# Mutating an antibody against a Phocaeicola sigma-70 region 2 protein

The target was an RNA polymerase sigma-70 region 2 domain-containing protein from Phocaeicola, possibly just one domain of it.

Target sequence: MDTTDDFDIKDLISELQANSKKAYTQLYNKYSALLYSFVFKLTKSDTLSQDIVQEAFIKIWINRKELSIDISIKSYLFHLVPNLQ

Starting antibody Fv, with heavy (HC) and light (LC) chains each numbered sequentially: VH: EVQLQQPGPVLVKPGASVRMSCKASGYDLDDDNINWVKQSHGKSLEWIGIIVEEIDYIKYNQKFKGKATLTVDTSSSTAYMELNSLTSEDSAVYYCTRQHSTGEYQSQMLYWGQGTSVTVSS VL: DVVLTQTPLSLPVNIGDQASISCKSTKSLDYEYYRYPVDWYLQKPGQSPQLLIYLTSKRFSGVPDRFSGSGSGTDFTLKISRVEAEDLGVYYCFQDYYPITFGSGTKLEIK

A model of the two together, with the target as the first chain:
Amino acid sequence: MDTTDDFDIKDLISELQANSKKAYTQLYNKYSALLYSFVFKLTKSDTLSQDIVQEAFIKIWINRKELSIDISIKSYLFHLVPNLQ
Amino acid sequence: EVQLQQPGPVLVKPGASVRMSCKASGYDLDDDNINWVKQSHGKSLEWIGIIVEEIDYIKYNQKFKGKATLTVDTSSSTAYMELNSLTSEDSAVYYCTRQHSTGEYQSQMLYWGQGTSVTVSS
Amino acid sequence: DVVLTQTPLSLPVNIGDQASISCKSTKSLDYEYYRYPVDWYLQKPGQSPQLLIYLTSKRFSGVPDRFSGSGSGTDFTLKISRVEAEDLGVYYCFQDYYPITFGSGTKLEIK
Repeated sequence: MDTTDDFDIKDLISELQANSKKAYTQLYNKYSALLYSFVFKLTKSDTLSQDIVQEAFIKIWINRKELSIDISIKSYLFHLVPNLQ
Repeated sequence: EVQLQQPGPVLVKPGASVRMSCKASGYDLDDDNINWVKQSHGKSLEWIGIIVEEIDYIKYNQKFKGKATLTVDTSSSTAYMELNSLTSEDSAVYYCTRQHSTGEYQSQMLYWGQGTSVTVSS
Repeated sequence: DVVLTQTPLSLPVNIGDQASISCKSTKSLDYEYYRYPVDWYLQKPGQSPQLLIYLTSKRFSGVPDRFSGSGSGTDFTLKISRVEAEDLGVYYCFQDYYPITFGSGTKLEIK
């Protein structure tokens, strides 16, 4: 069992809710490149895309206490990106 | 109970700098955020920026980059904002406020300081 | 930047009147299957802003049920069914889906 993304993510969310900067960094490292690729297709701008990605992760930090342990963090991150179209 | 304490009114000369404080009690600044908001003459509210000390994050509204500098002293649970090169356009009330999340992709500015009135006059 | 434009800017009323305040966003707050909310703040005379409505339609603790919020996309509304003296002040809508902006403000005042 059980080295699934779901298992790892539930642990990271729990640690994030306990104010772990390490968990925040691990989440960023795991998903930032994927989110950047999505955002860049919309913006065609490296600097704007980096800003949008960073702001999405800051919103995760601010909202960390209200995250469900069962949430799809990838889906949540994509919903934090503003509609640029 | 969460409270944000700000100093009373200040009068400053054009070209000077001012540093105002926001002392938090009832929670730990290491664990959360402080935003700063400008209100010109009781009308518009403008977001200046946010500092989240725990994750070493500061973001400024582009309009205020180079004008405002945000810092936190975690040992005293006090956030600071410094405004430089003051002009009459900087005369306003400045609030510190803490966002609190409801868990639906949004957070609300739930806790506000009483505001510091800054008057820039010759 | 997203601009939130409120109408009217000034709303003179009598006590007991219904009041309605519009907040219009220059960009949609709807995205695919999700609707990003607008919050409302009230700033009473001589006070700092305080949360009134969050998540578009939920009243914050202690807010009377004469306040209601609604809307989606670009159009949001705050209604007060029966204005009381304690409701006077400036109302601001707020969004945090794009970089934070407040509405232009609506001053509720007695005729």

All structures here were predicted, and every binding outcome was computed from them rather than measured.

## HC D32G, S101R, G103T and LC Y34W

These four mutations sent computed binding sharply down. HC R101 gained a salt bridge to target E66 but gave up serine's hydrogen bond to N63, while LC W34 only grazed target H79, where tyrosine had packed. The antibody shifted, and LC D96 and Y97 lost their backbone hydrogen bonds to target K59.

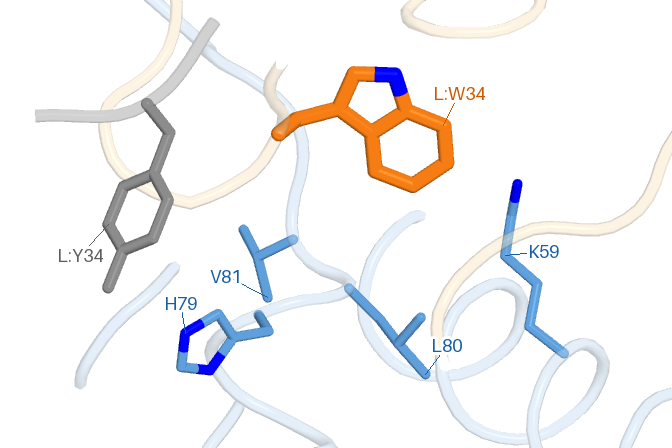
LC Y34W near target K59, H79 and V81, with the old binder overlaid on the new pose (old side chain gray, new orange, target residues blue). Dashes in these pictures mark polar contacts in a single prediction; some don't hold up in repeat predictions, and the text doesn't count them.

## HC I55L, S107P and LC Y34R

The calculation disfavored this trio. HC L55 kept isoleucine's packing on target Y24 and W61 and added I58, but HC P107 and LC R34 found no steady partners. The pose moved, breaking the salt bridge between HC D56 and target K21.

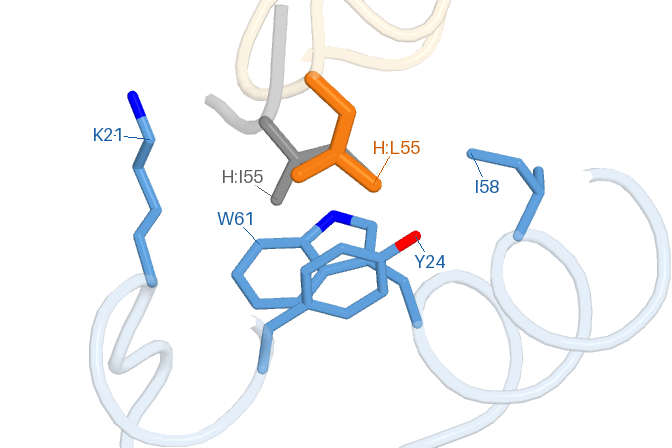
HC I55L with target K21, Y24, I58 and W61.

## HC V52Y

With HC V52Y, computed binding fell steeply. This CDR-H2 valine had only brushed target W61, and the tyrosine variant could not be placed with confidence. A large aromatic ring probably did not fit the available space.

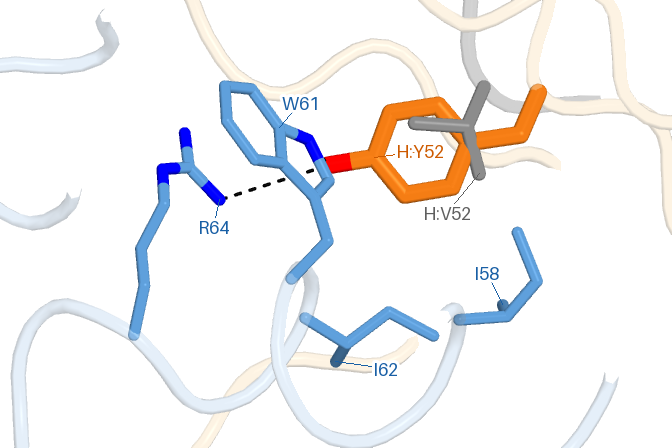
HC V52Y beside target I58, W61, I62 and R64.

## HC I55E

HC I55E was strongly disfavored by the calculation. Isoleucine had rested against the rings of target Y24 and W61, whereas glutamate gave no reliable pose. Covering a charged group with this largely nonpolar surface would likely cost more in lost hydration than it returned.

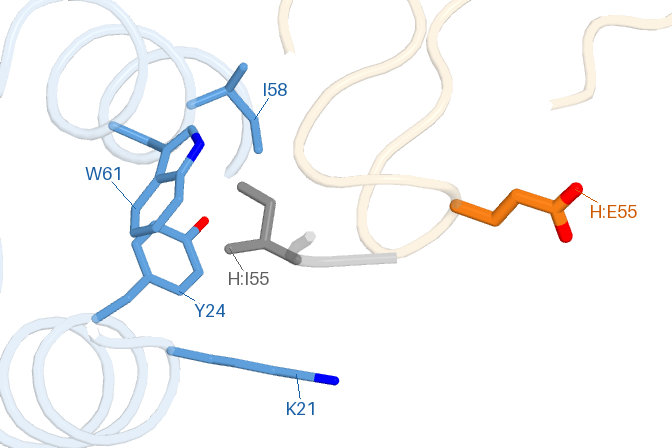
HC I55E overlaid on the earlier pose, with target K21, Y24, I58 and W61.

## HC T102L

Computed binding went up with HC T102L, and this variant became the current lead. The contacts offer no direct explanation: threonine had scarcely reached target E66, and leucine had no steady partner. The effect may have been indirect, through the shape of CDR-H3. Elsewhere, HC D30 gained contacts with target R64 and K65, while LC Y36 lost its hydrogen bond to H79.

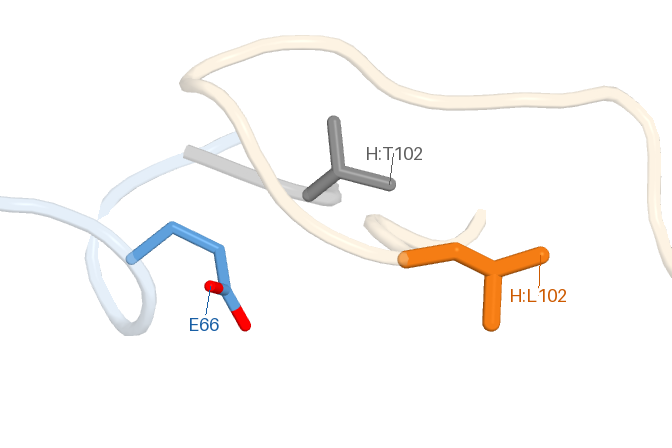
HC T102L near target E66.

## HC S101G, Y105R and LC Y33V, Y97L

Together, these mutations lowered computed binding. In the current lead, HC Y105 lay across target E66, L67, I71 and Y76; arginine kept only Y76. LC V33 lost tyrosine's packing on target Y76 and H79, and LC L97 retained P82 but lost the hydrogen bonds to K59, V81 and N83. Removing three tyrosines at once plausibly left too little surface covered.

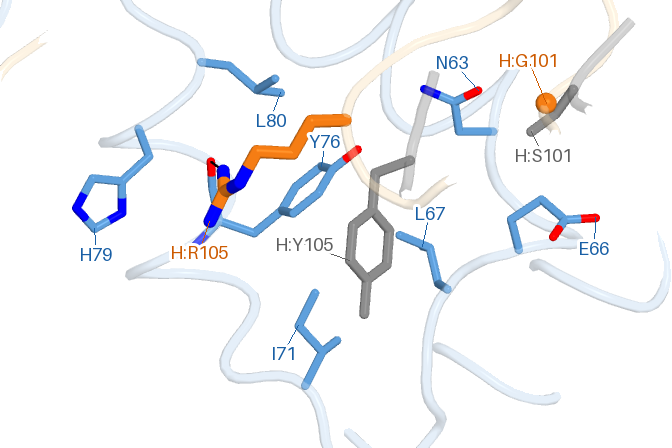
HC Y105R and S101G with target N63, E66, L67, I71, Y76 and H79.

## HC K59R and LC K27H, Y34H

This variant was disfavored relative to the current lead. HC R59 preserved lysine's salt bridge to target E55 and reached D51, and LC H34 packed on target H79. LC H27 lost only a faint touch on target N83, so the contacts do not account for the decline.

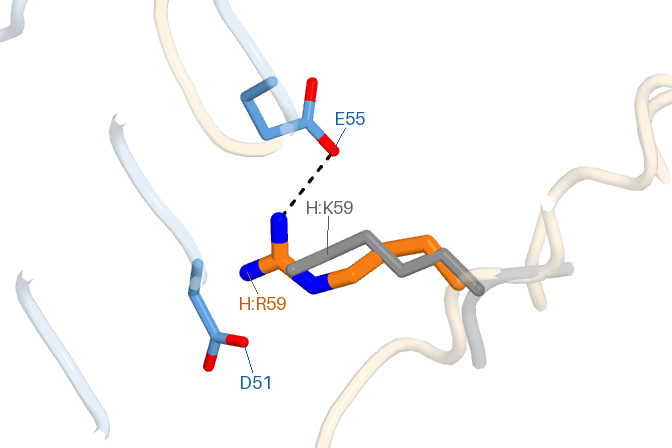
HC K59R facing target D51 and E55.

## HC L29F and LC Y31H, Y33V, Y98R

Computed binding dropped with this set. LC R98 left tyrosine's place at target P82 and N83 for I52 and E55. LC H31 stayed against target N83, but LC V33 again gave up the packing on Y76 and H79, perhaps because valine was too short. HC F29 made no steady contact.

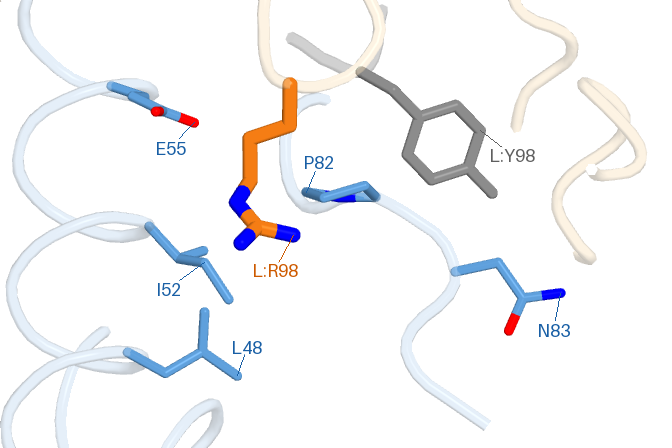
LC Y98R with target I52, E55, P82 and N83.

## HC L29T, G103P and LC Y34T, Y97R

The calculation favored the current lead over these four changes. LC R97 still packed on target P82, but lacked tyrosine's hydrogen bonds to K59, V81 and N83. LC T34 met target H79 as LC Y33 lost it, and neither HC mutation engaged the target. No single cause could be separated out.

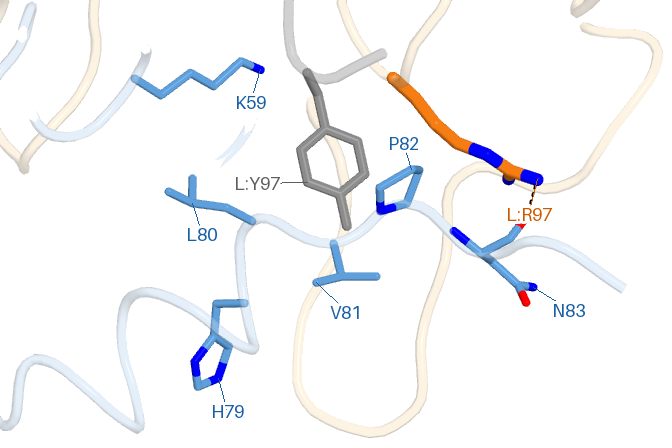
LC Y97R near target K59, V81, P82 and N83.

## HC E54D, Q106S and LC D96W

Computed binding plunged for this combination, which yielded no dependable pose. HC E54 had packed on target W61, HC Q106 had skimmed N63, and the backbone of LC D96 had hydrogen-bonded to K59. The shorter aspartate may have lacked reach, or the tryptophan may have crowded CDR-L3.

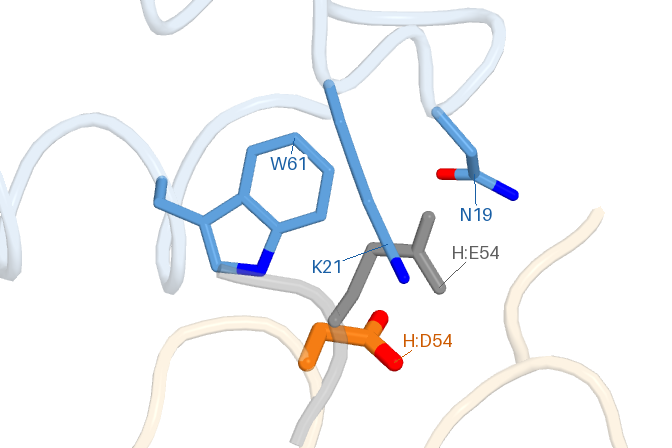
HC E54D with target N19, K21 and W61.

## HC I55K, Q99Y and LC Y98V

These mutations were heavily disfavored by the calculation. HC K55 still lay against target Y24, I58 and W61, but its neighbors suffered: HC E54 left W61, and HC D56 lost its salt bridge to K21. As with glutamate, a charge may have been poorly suited to this patch. HC Y99 gained packing on target I62, while LC V98 lost tyrosine's hydrogen bond to the N83 backbone.

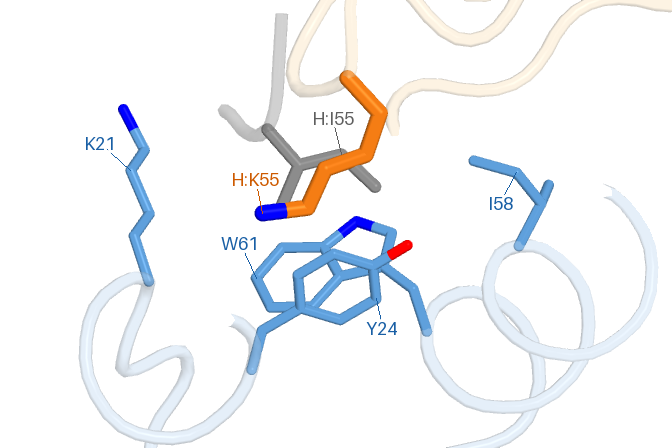
HC I55K against target K21, Y24, I58 and W61.

## HC D32P

HC D32P brought computed binding down. In the current lead, this CDR-H1 aspartate hydrogen-bonded to target W61, which proline's side chain cannot do. HC D30 also lost its hold on target R64 and K65, suggesting that the rigid ring reshaped the loop. A new salt bridge from HC D31 to target R64 did not compensate.

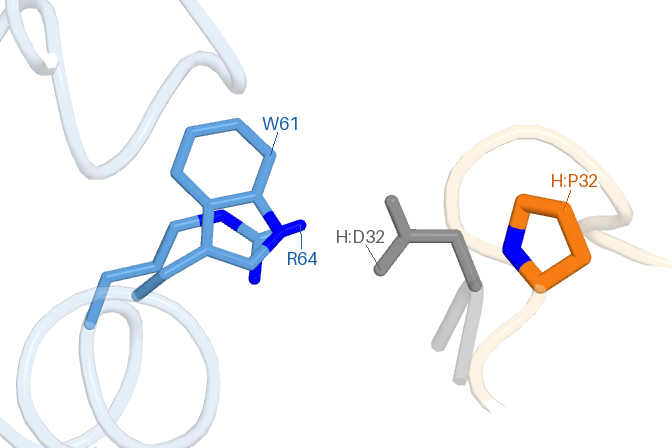
HC D32P beside target W61 and R64.

## HC D30R, Y57I, K59H and LC Y31I

For this quartet, computed binding decreased. HC R30 lost aspartate's salt bridge to target K65, as expected when like charges meet, and HC H59 replaced the salt bridge to E55 with hydrogen bonds to Q54 and E55. HC I57 traded target Q54 for Y24, LC I31 let go of N83, and the pose shifted.

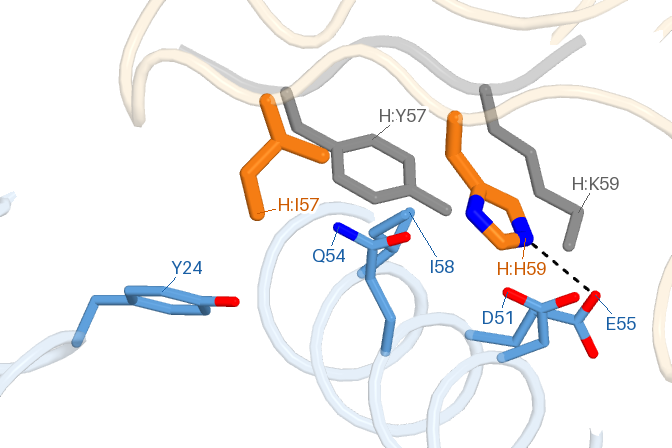
HC K59H and Y57I with target Y24, D51, Q54, E55 and I58.

## HC I55L and LC Y31N, E32L

The calculation favored this trio, which joined HC T102L in the current lead. HC L55 covered the same target residues as isoleucine: Y24, I58 and W61. In CDR-L1, LC N31 exchanged tyrosine's contacts with target N83 for a hydrogen bond to the H79 backbone, while LC L32 gave up glutamate's bond to H79. HC E54 also gained a backbone hydrogen bond to target K21. Since HC I55L had appeared in a disfavored variant too, its own contribution remained uncertain.

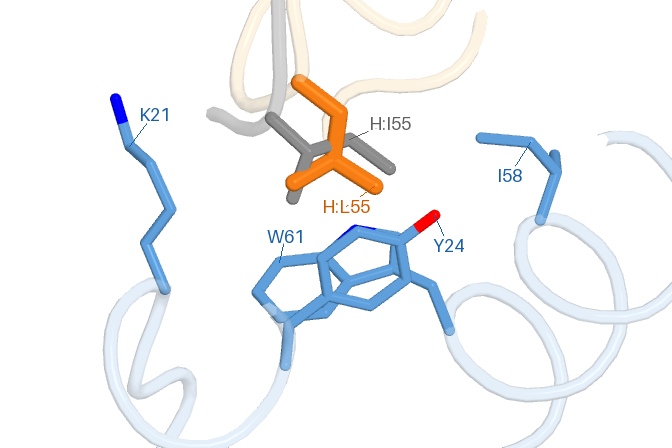
HC I55L with target K21, Y24, I58 and W61.

## HC V52I and LC N31A, Y97R, Y98F

Computed binding rose with these four mutations, and all were carried into the current lead. HC I52 packed on target I58, W61 and I62, which valine had at most grazed; one extra carbon seemed to fit where tyrosine had not. LC F98 moved from target P82 and N83 to E55 and I58, adding a backbone hydrogen bond to E55.

LC A31 and R97 both shed hydrogen bonds, though R97 stayed on target P82. Meanwhile, LC L32 settled on target F38 and bonded backbone to backbone with V81, and LC D96 formed a salt bridge with K59. LC Y97R had earlier been part of a disfavored set, so the credit belonged to the combination.

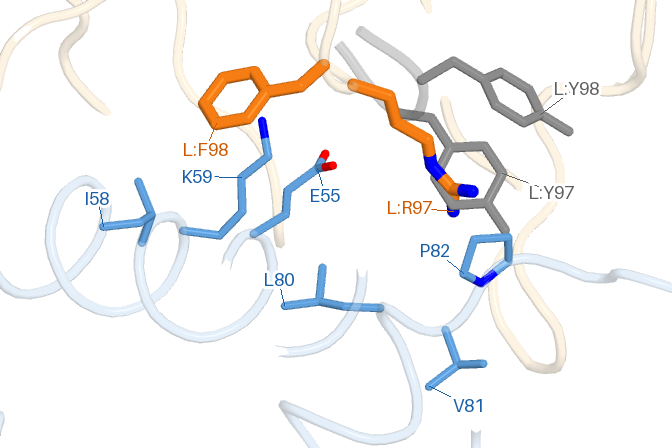
LC Y97R and Y98F near target E55, I58, K59 and P82, with the old binder overlaid on the new pose.

## HC Y105D

HC Y105D was disfavored by the calculation. Tyrosine had packed on target Y76, H79 and L80. Aspartate kept Y76 and the backbone hydrogen bond to N63, and even hydrogen-bonded to H79, but no longer packed on H79 or L80. The broad ring was apparently worth more than an extra polar contact.

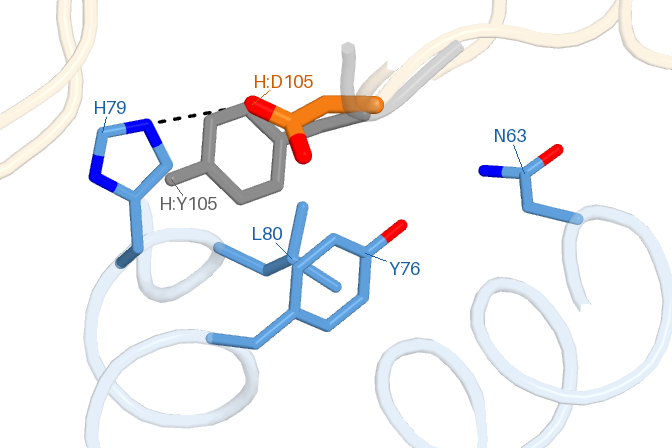
HC Y105D with target N63, Y76, H79 and L80.

## HC K59Y and LC A31Q, Y36I, R97Q

A large fall in computed binding followed these mutations, and the pose became uncertain. LC R97 had packed on target P82, but the other three positions had made only glancing contacts, which hardly explained a drop of this size. They may have helped support the loops.

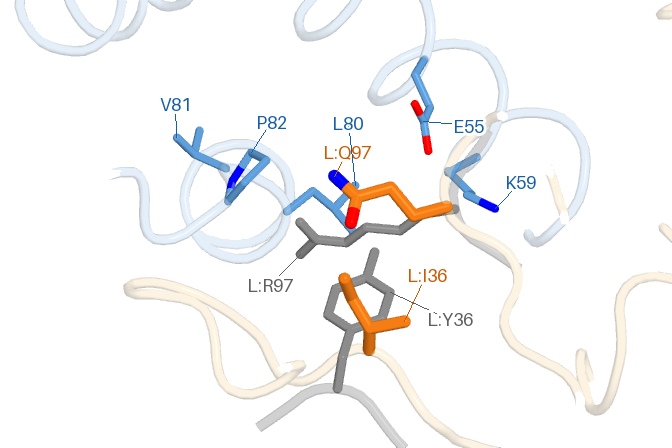
LC R97Q and Y36I overlaid on the earlier pose, near target K59, L80, V81 and P82.

## HC Y57L, Y105I and LC Y34N

Computed binding went down with this trio. HC L57 kept target I58 but lost Q54. HC I105 held target Y76 and reached E66, yet abandoned H79 and L80, and LC N34 also lost H79. Once again, smaller side chains seemed unable to cover what the tyrosines had.

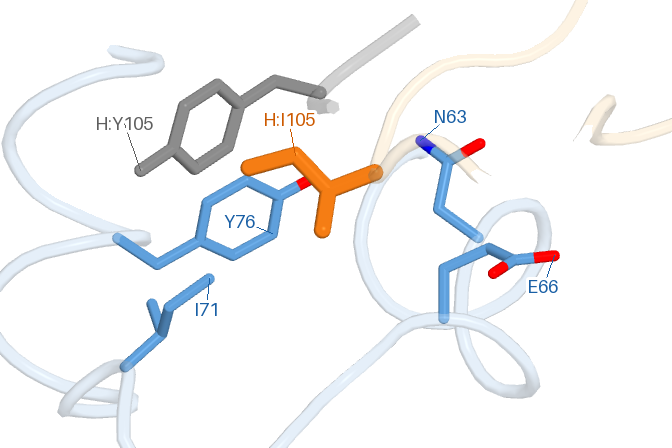
HC Y105I near target N63, E66, I71 and Y76, with the old binder overlaid on the new pose.

## What the predictions favor

The best design carried HC V52I, I55L and T102L with LC Y31A, E32L, Y97R and Y98F. Its computed binding was far above the starting antibody's, and its interface was predicted with confidence.

Final sequence: VH: EVQLQQPGPVLVKPGASVRMSCKASGYDLDDDNINWVKQSHGKSLEWIGIIIEELDYIKYNQKFKGKATLTVDTSSSTAYMELNSLTSEDSAVYYCTRQHSLGEYQSQMLYWGQGTSVTVSS VL: DVVLTQTPLSLPVNIGDQASISCKSTKSLDALYYRYPVDWYLQKPGQSPQLLIYLTSKRFSGVPDRFSGSGSGTDFTLKISRVEAEDLGVYYCFQDRFPITFGSGTKLEIK

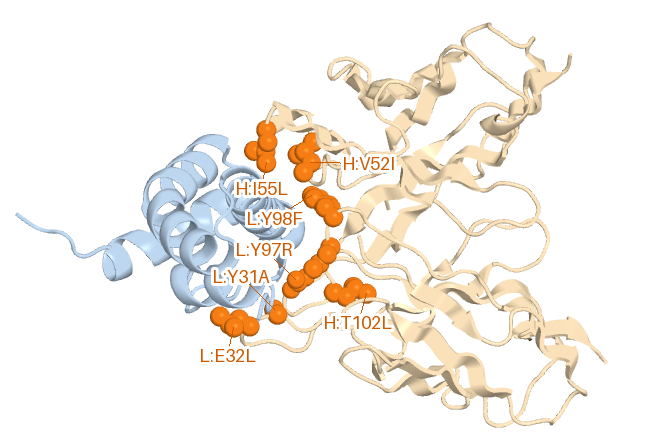
The final complex, with the target pale blue, the binder pale orange and side chains that differ from the start as orange spheres.

Against target Y24, I58, W61 and I62, the predictions favor medium-sized aliphatic side chains at HC 52 and 55, flanked by aromatic HC Y57 and LC F98. Around target Y76, H79 and L80, they favor keeping HC Y105, with LC Y33 and Y34 alongside on H79. LC L32 supplied nonpolar packing on target F38, LC R97 rested on P82, and HC L102 helped without touching the target steadily.

Polar contacts completed the favored interface: HC D56 paired with target K21, LC D96 with K59, and HC D32 hydrogen-bonded to W61, where HC E54 also packed. The predictions argue against a charge at HC 55, a bulky ring at HC 52, proline at HC 32, and replacing the tyrosine at HC 105 with a short polar side chain.